Side-chain changes in a minibinder against a YbaB/EbfC family protein

The target was a YbaB/EbfC DNA-binding family protein from Micromonosporaceae, possibly a single domain of it. Its site was a largely helical surface formed by two stretches far apart in sequence.

Target sequence: MAEFPMGEFGASTEQFVASWTAGISEHAAKTQALSDRVASMSATADGAQGAVRVTVASTGAMTDLRLDDRVLHWRADEIAATVLAVMRQAQGRLAAQVAEVAAETVGADSETARAVVGSYATRFPEVPEQDDPGYGGWGGRGR

Starting binder, 68 residues: DEFLEAVKAGVEAEMREQYEFAKKHFSGLSEERRERLFSRDRAVMKKQMIEVVGFTEEEAERFIKELE

The predicted pose of the binder on its target:
């Protein structure tokens, strides 16, 4: 349940209005805290036994991509597919971090948390781990 | 900024829900008395939206007008 005072239904009009006004200010402060914490977030994921590493900023934008020389033995489409998969993993981790911080700041049941968490989940859905054939590039497929 | 837009949408939803709940509490009052009670609170709401959350003045005015 949100931060809003619910305890004295039927209390004086002045008391109810004052409690409501205080709740607005409190929610705004918690929203500021959420924004501050999200602004400094990043997330990193590794794929292909560490051959591919991607870091994303709080926006989901890729800010770093590291490739091990092992990937030079792969087909180009395998490199591209793996990079995209690892990027989506990093974005999924970011979305999970946002959900945790939203619960800690504005509260998991707040409309603000639902909106922010929903936005990240829509943009960065959970991605299943790649299986072994796509994992090693040459792997069990006999390429 | 998609994060800020999501925050704004969530704040609007939260504030609307709370405002409608408060209006229901005072449904037995005349329209004039309700307006007098809520006009100051709408001003506080607008101020917080702009100064703390980051709405533009135009966005905040549009939202407040919709509540009326």

The binder laid its first two helices against the target, roughly along Thr13 to Val38 and Glu111 to Arg123. Nothing was measured at the bench: the structures were computed, and so was every outcome. Each round altered the best design so far, called the template, and was compared with it.

Round 1. E17K raised predicted affinity sharply. In the binder's first helix, Glu17 had sat close to the target's Glu111, setting two negative charges together. Lys17 formed a salt bridge with it instead, probably turning repulsion into attraction. This variant became the template.

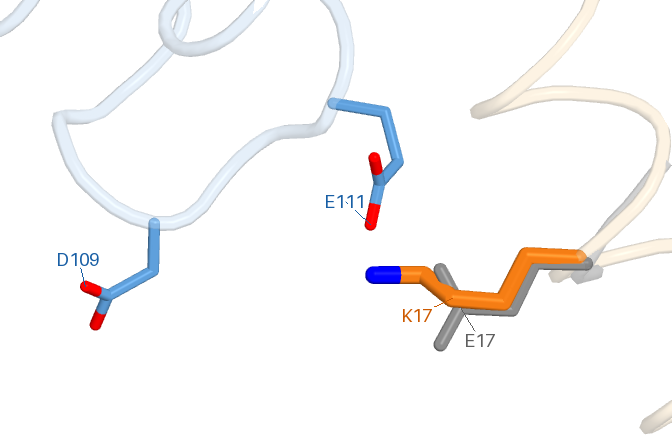
E17K beside target Asp109 and Glu111, with the old side chain gray, the new one orange and target residues blue. Dashes in these pictures mark polar contacts in a single prediction; the text follows the consensus of the predictions, so the two can differ.

Round 2. With F3Q, the modelled interaction got far weaker. Phe3, near the start of the binder's first helix, had packed against target Leu34, Ser35, Val38, Val116 and Tyr120. The variant could not be placed reliably, but a polar amide presumably suited this mostly hydrophobic pocket poorly.

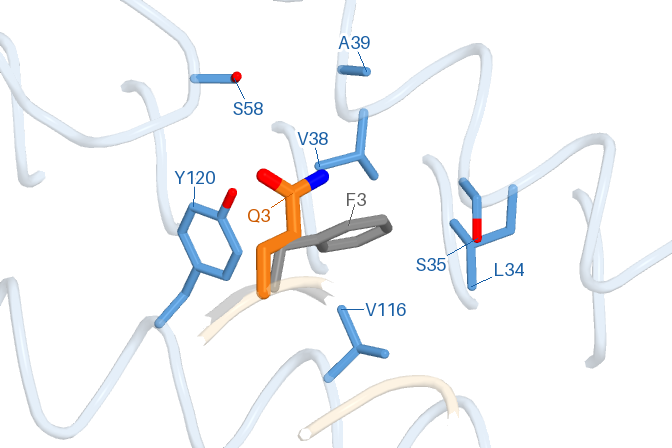
F3Q among target Leu34, Ser35, Val38, Val116 and Tyr120.

Round 3. F3V/Q48R brought a large fall in predicted affinity. Val3 reached only Val38 and Tyr120 of the target's pocket. In the binder's second helix, Arg48 hydrogen-bonded to target Ser25 but gave up the glutamine's contact with Ala28. Binder Gln18 also left target Trp20. An underfilled pocket was a plausible cause, though neither change was tested alone.

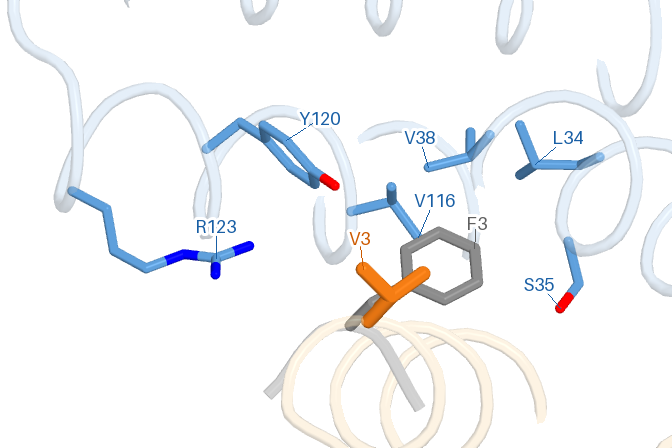
F3V with target Val38, Val116, Tyr120 and their neighbours.

Round 4. F3Y left predicted affinity about level. Tyr3 still lay against target Ser35, Val38 and Val116, and traded Leu34 and Tyr120 for hydrogen bonds to the side chain and backbone of Ser35. Binder Lys17 lost its salt bridge at no evident net cost. The template kept Phe3.

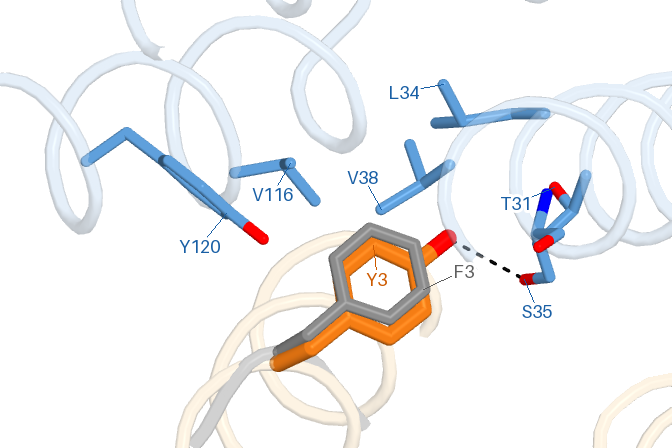
F3Y with target Ser35, Val38, Val116 and Tyr120.

Round 5. Predicted affinity fell steeply with F3I. Like valine, Ile3 held target Val38 and Tyr120 but missed Leu34, Ser35 and Val116, and binder Gln18 again left target Trp20. Being hydrophobic was apparently not enough: a side chain branched next to the backbone may have lacked the shape to span the pocket.

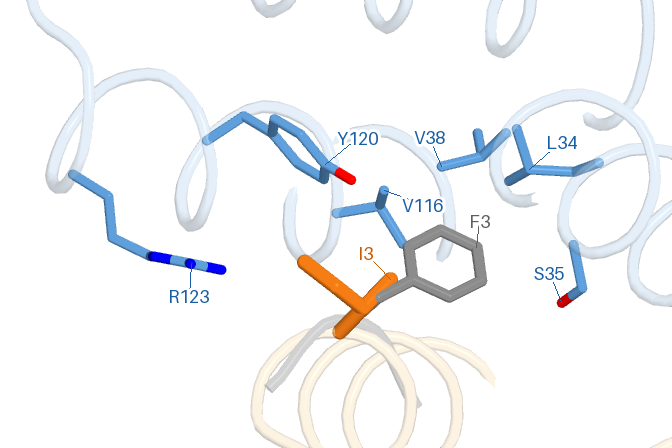
F3I among target Leu34, Ser35, Val38, Val116 and Tyr120.

Round 6. K17F made the modelled interaction weaker. The salt bridge to target Glu111 disappeared, and the binder's new ring found no lasting partner. This suggested that the positive charge was useful in itself, beyond replacing a repulsive glutamate.

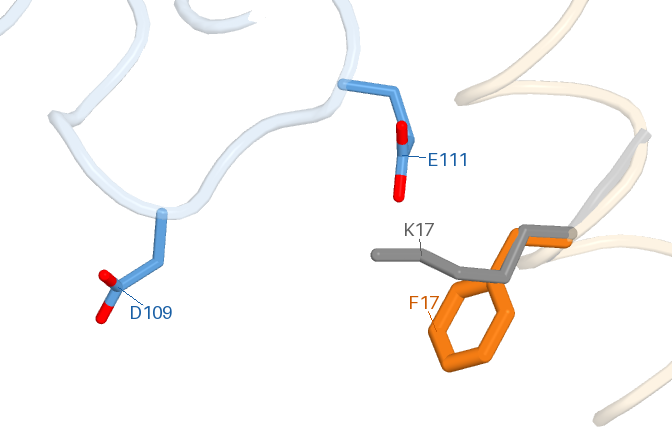
K17F near target Asp109 and Glu111.

Round 7. E2D made little difference to predicted affinity and was not kept. Binder Glu2 had rested against target Arg123. The shorter Asp2 did the same and formed a salt bridge with it, while binder Gln18 lost touch with target Trp20.

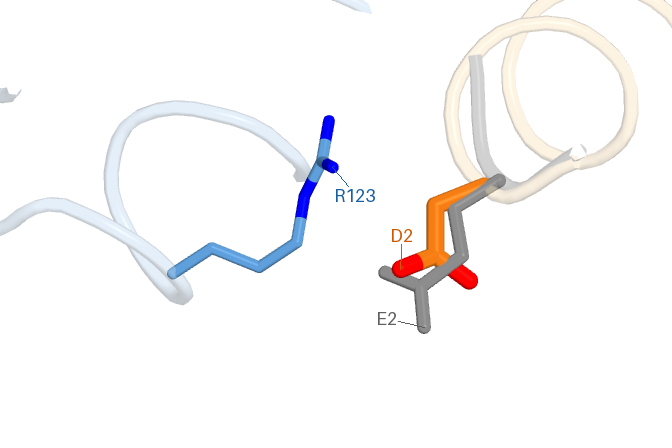
E2D beside target Arg123.

Round 8. The modelled interaction got stronger with V44L. In the binder's second helix, Val44 had touched target Thr21, whereas the longer Leu44 reached Ile24, probably a better match for a hydrophobic side chain. Binder Phe26 lost its contact with target Thr13. Leu44 joined the template.

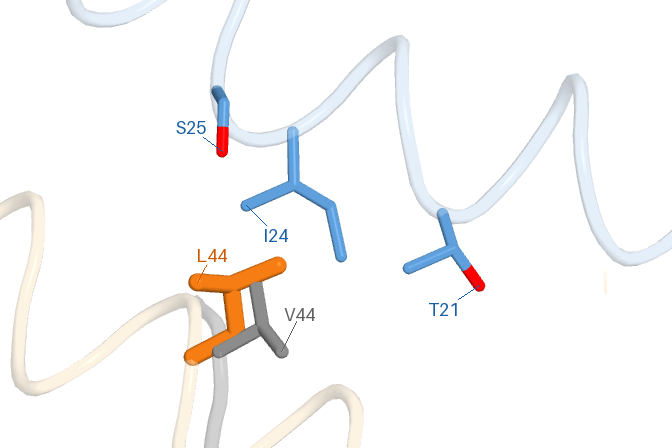
V44L with target Thr21, Ile24 and Ser25.

Round 9. After F3L/E14D, predicted affinity was essentially unchanged. Leu3 kept target Val38 and Val116 and added Ala39, but lost Leu34, Ser35 and Tyr120. Asp14 retained the glutamate's contacts and added hydrogen bonds to target His27 and Thr112. The backbone of binder Val11 also bonded to Thr112, while binder Val7 left target Val116. Gains may have offset losses, or both changes may have been neutral. Neither was kept.

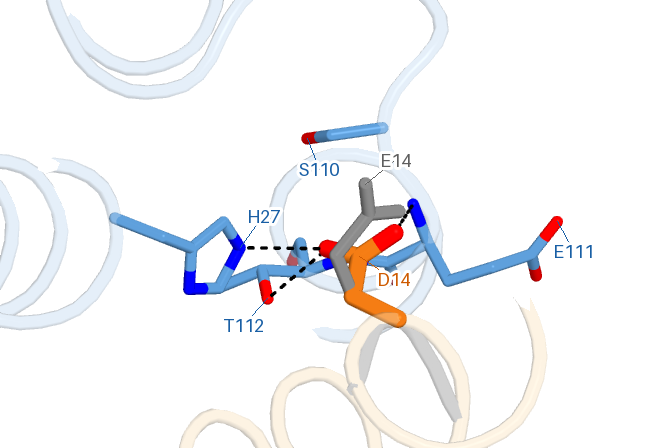
E14D with target His27, Ser110, Glu111 and Thr112.

Round 10. Predicted affinity rose with F26L/L37I. Late in the first helix, Leu26 kept target Phe16 and Val17 but gave up Trp20, while Ile37, in the second, touched Val17 as leucine had. Binder Ala22 gained contact with target Phe16. The helices may have settled more snugly, but neither change could be credited alone. Both entered the template.

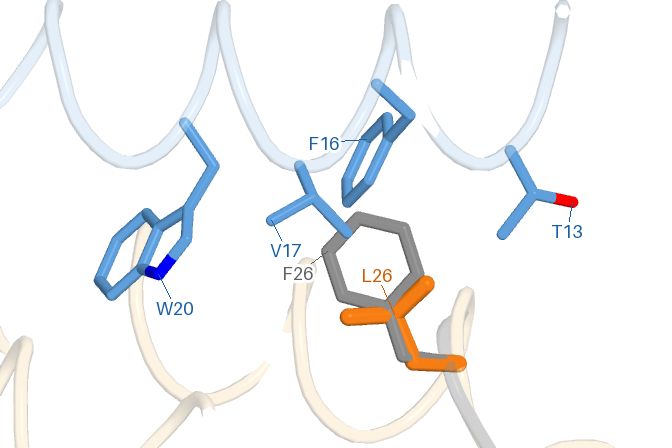
F26L with target Thr13, Phe16, Val17 and Trp20.

Round 11. E2Q left the modelled interaction about as strong as before. A hydrogen bond replaced the salt bridge to target Arg123 and the packing remained, so the binder seemed not to need a negative charge here. The template retained Glu2.

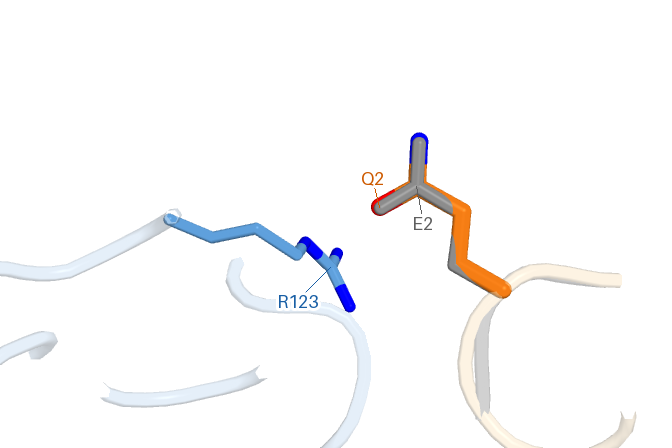
E2Q beside target Arg123.

Round 12. With E2Q/M45E, predicted affinity fell. Gln2 behaved as it had alone, pointing to M45E as the likely cause. In the second helix, Met45 had covered target Trp20 and Ile24; Glu45 kept only Ile24 and put a charge against a hydrophobic surface. Binder Val11, Lys17 and Gln48 also lost contact with target Thr31, Glu111 and Ser25, respectively.

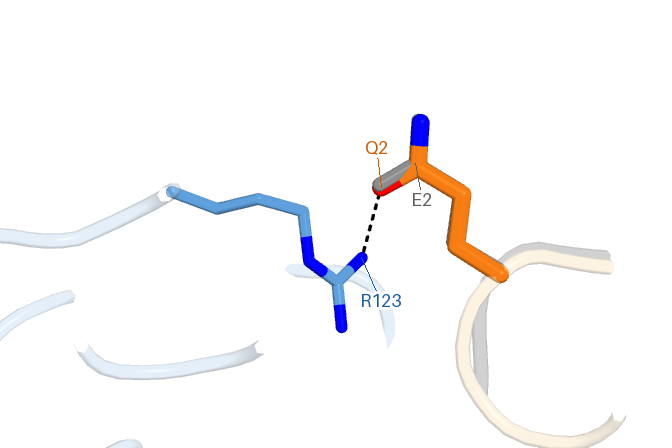
The E2Q change of this pair, with target Arg123.

Round 13. Y19R/A22K weakened the modelled interaction. In the first helix, Tyr19 had leaned on target Trp20, but Arg19 made no stable contact. Lys22 kept the alanine's contact with target Trp20 and lost Phe16. Binder Phe38 also left Trp20, and binder Asp41 lost its hydrogen bond there and its packing against target Thr21. Long charged side chains probably disturbed this aromatic patch, though their separate shares were unknown.

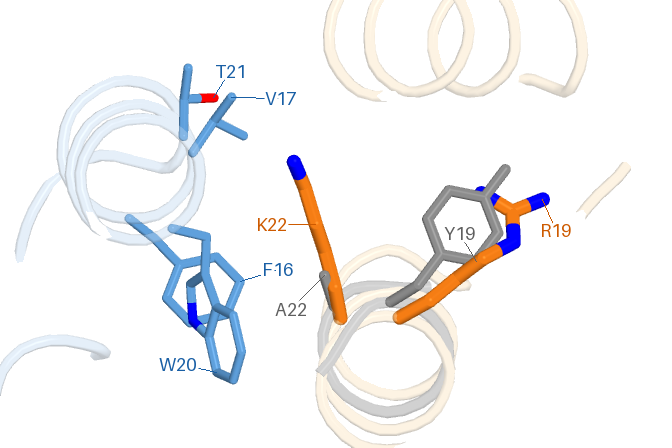
Y19R and A22K with target Phe16, Val17, Trp20 and Thr21.

Round 14. F3Y, repeated on the newer template, again left predicted affinity steady. Tyr3 exchanged packing against target Tyr120 for hydrogen bonds to Ser35 while holding Val38 and Val116. Around target Trp20, binder Ile37 gained contact, Gln18 and Met45 lost it, and Asp41 lost its hydrogen bond. Phe3 stayed in the template.

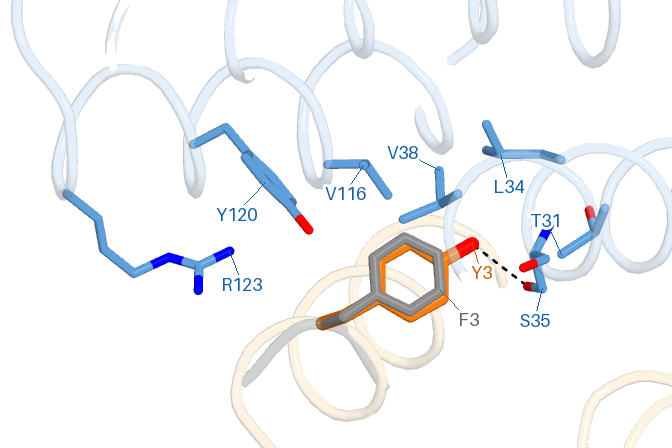
F3Y among target Ser35, Val38, Val116 and Tyr120.

Round 15. The modelled interaction hardly changed in strength with K17R. Lys17 had rested against target Glu111, which Arg17 only grazed, and binder Gln18, Asp41 and Met45 lost interactions with target Trp20. Positive charge near this acidic spot seemed to matter more than an exact pairing. Lysine was retained.

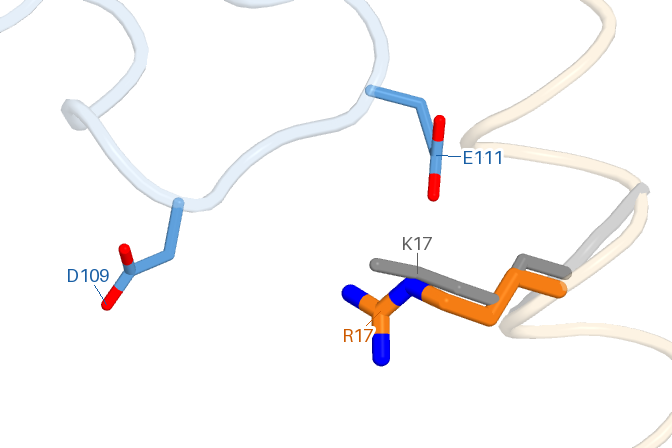
K17R near target Asp109 and Glu111.

Round 16. E2R had no clear effect on predicted affinity and was not carried forward. Arg2 still lay against target Arg123 despite their like charges. Since acidic, neutral and basic side chains fared alike, charge at this end of the binder probably contributed little.

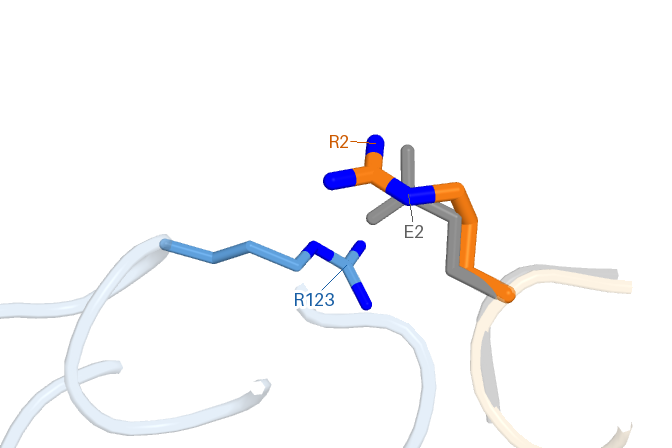
E2R beside target Arg123.

Round 17. G10K/E14S made the modelled interaction far weaker. In the first helix, Gly10 had hydrogen-bonded through its backbone to target Thr112, while Glu14 had touched target His27 and Ser110 and bonded to the backbone of Glu111. No dependable arrangement emerged for the variant. Lysine may have blocked a close approach, serine may have been too short, or both.

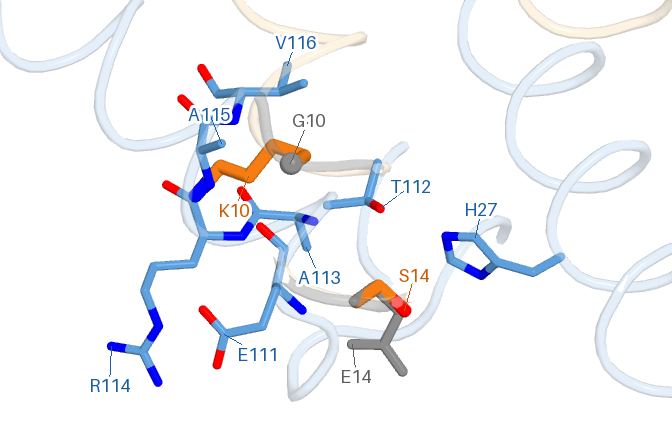
G10K and E14S laid onto the template's pose, with target His27, Glu111, Thr112 and nearby residues.

Round 18. Predicted affinity stayed much the same with L29F. In the loop between the binder's first two helices, Phe29 kept target Thr13 and swapped Phe9 for Val17. Binder Arg33 gained a salt bridge to the target's Glu14, while binder Phe38 left target Trp20. The change was not kept.

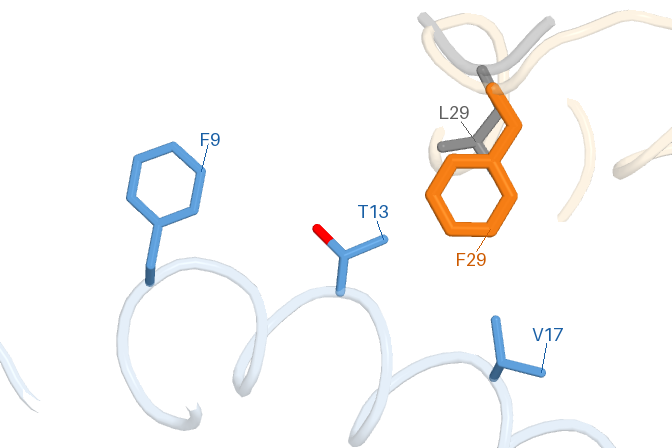
L29F with target Phe9, Thr13 and Val17.

The best design overall carried E17K/F26L/L37I/V44L. Its predicted affinity was far above that of the start, and its interface was modelled with confidence.

Final binder: DEFLEAVKAGVEAEMRKQYEFAKKHLSGLSEERRERIFSRDRALMKKQMIEVVGFTEEEAERFIKELE

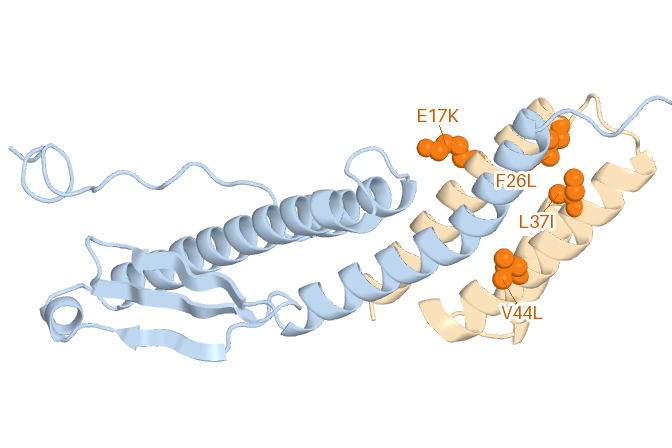
The whole final complex, with the target pale blue, the binder pale orange and the side chains changed by E17K/F26L/L37I/V44L as orange spheres.

Against this target, the predictions favored phenylalanine or tyrosine at binder position 3, spanning the pocket from target Val38 to Val116. Leucine was tolerated alongside E14D, whereas glutamine, isoleucine and, in a double change, valine fared badly. At binder position 17 they favored lysine or arginine near target Glu111, and disfavored an acid or an aromatic ring. They also supported keeping binder Gly10 together with an acidic residue at 14, next to target Thr112 and His27.

Across target Phe16, Val17, Trp20 and Ile24, the predictions favored hydrophobic cover from the binder: Leu44, Met45, Tyr19 with Ala22, and Leu26 with Ile37. Variants that placed charges at 45, or at 19 and 22 together, lost predicted affinity. Binder position 2 accepted either charge or none, and position 29 took leucine or phenylalanine about equally well.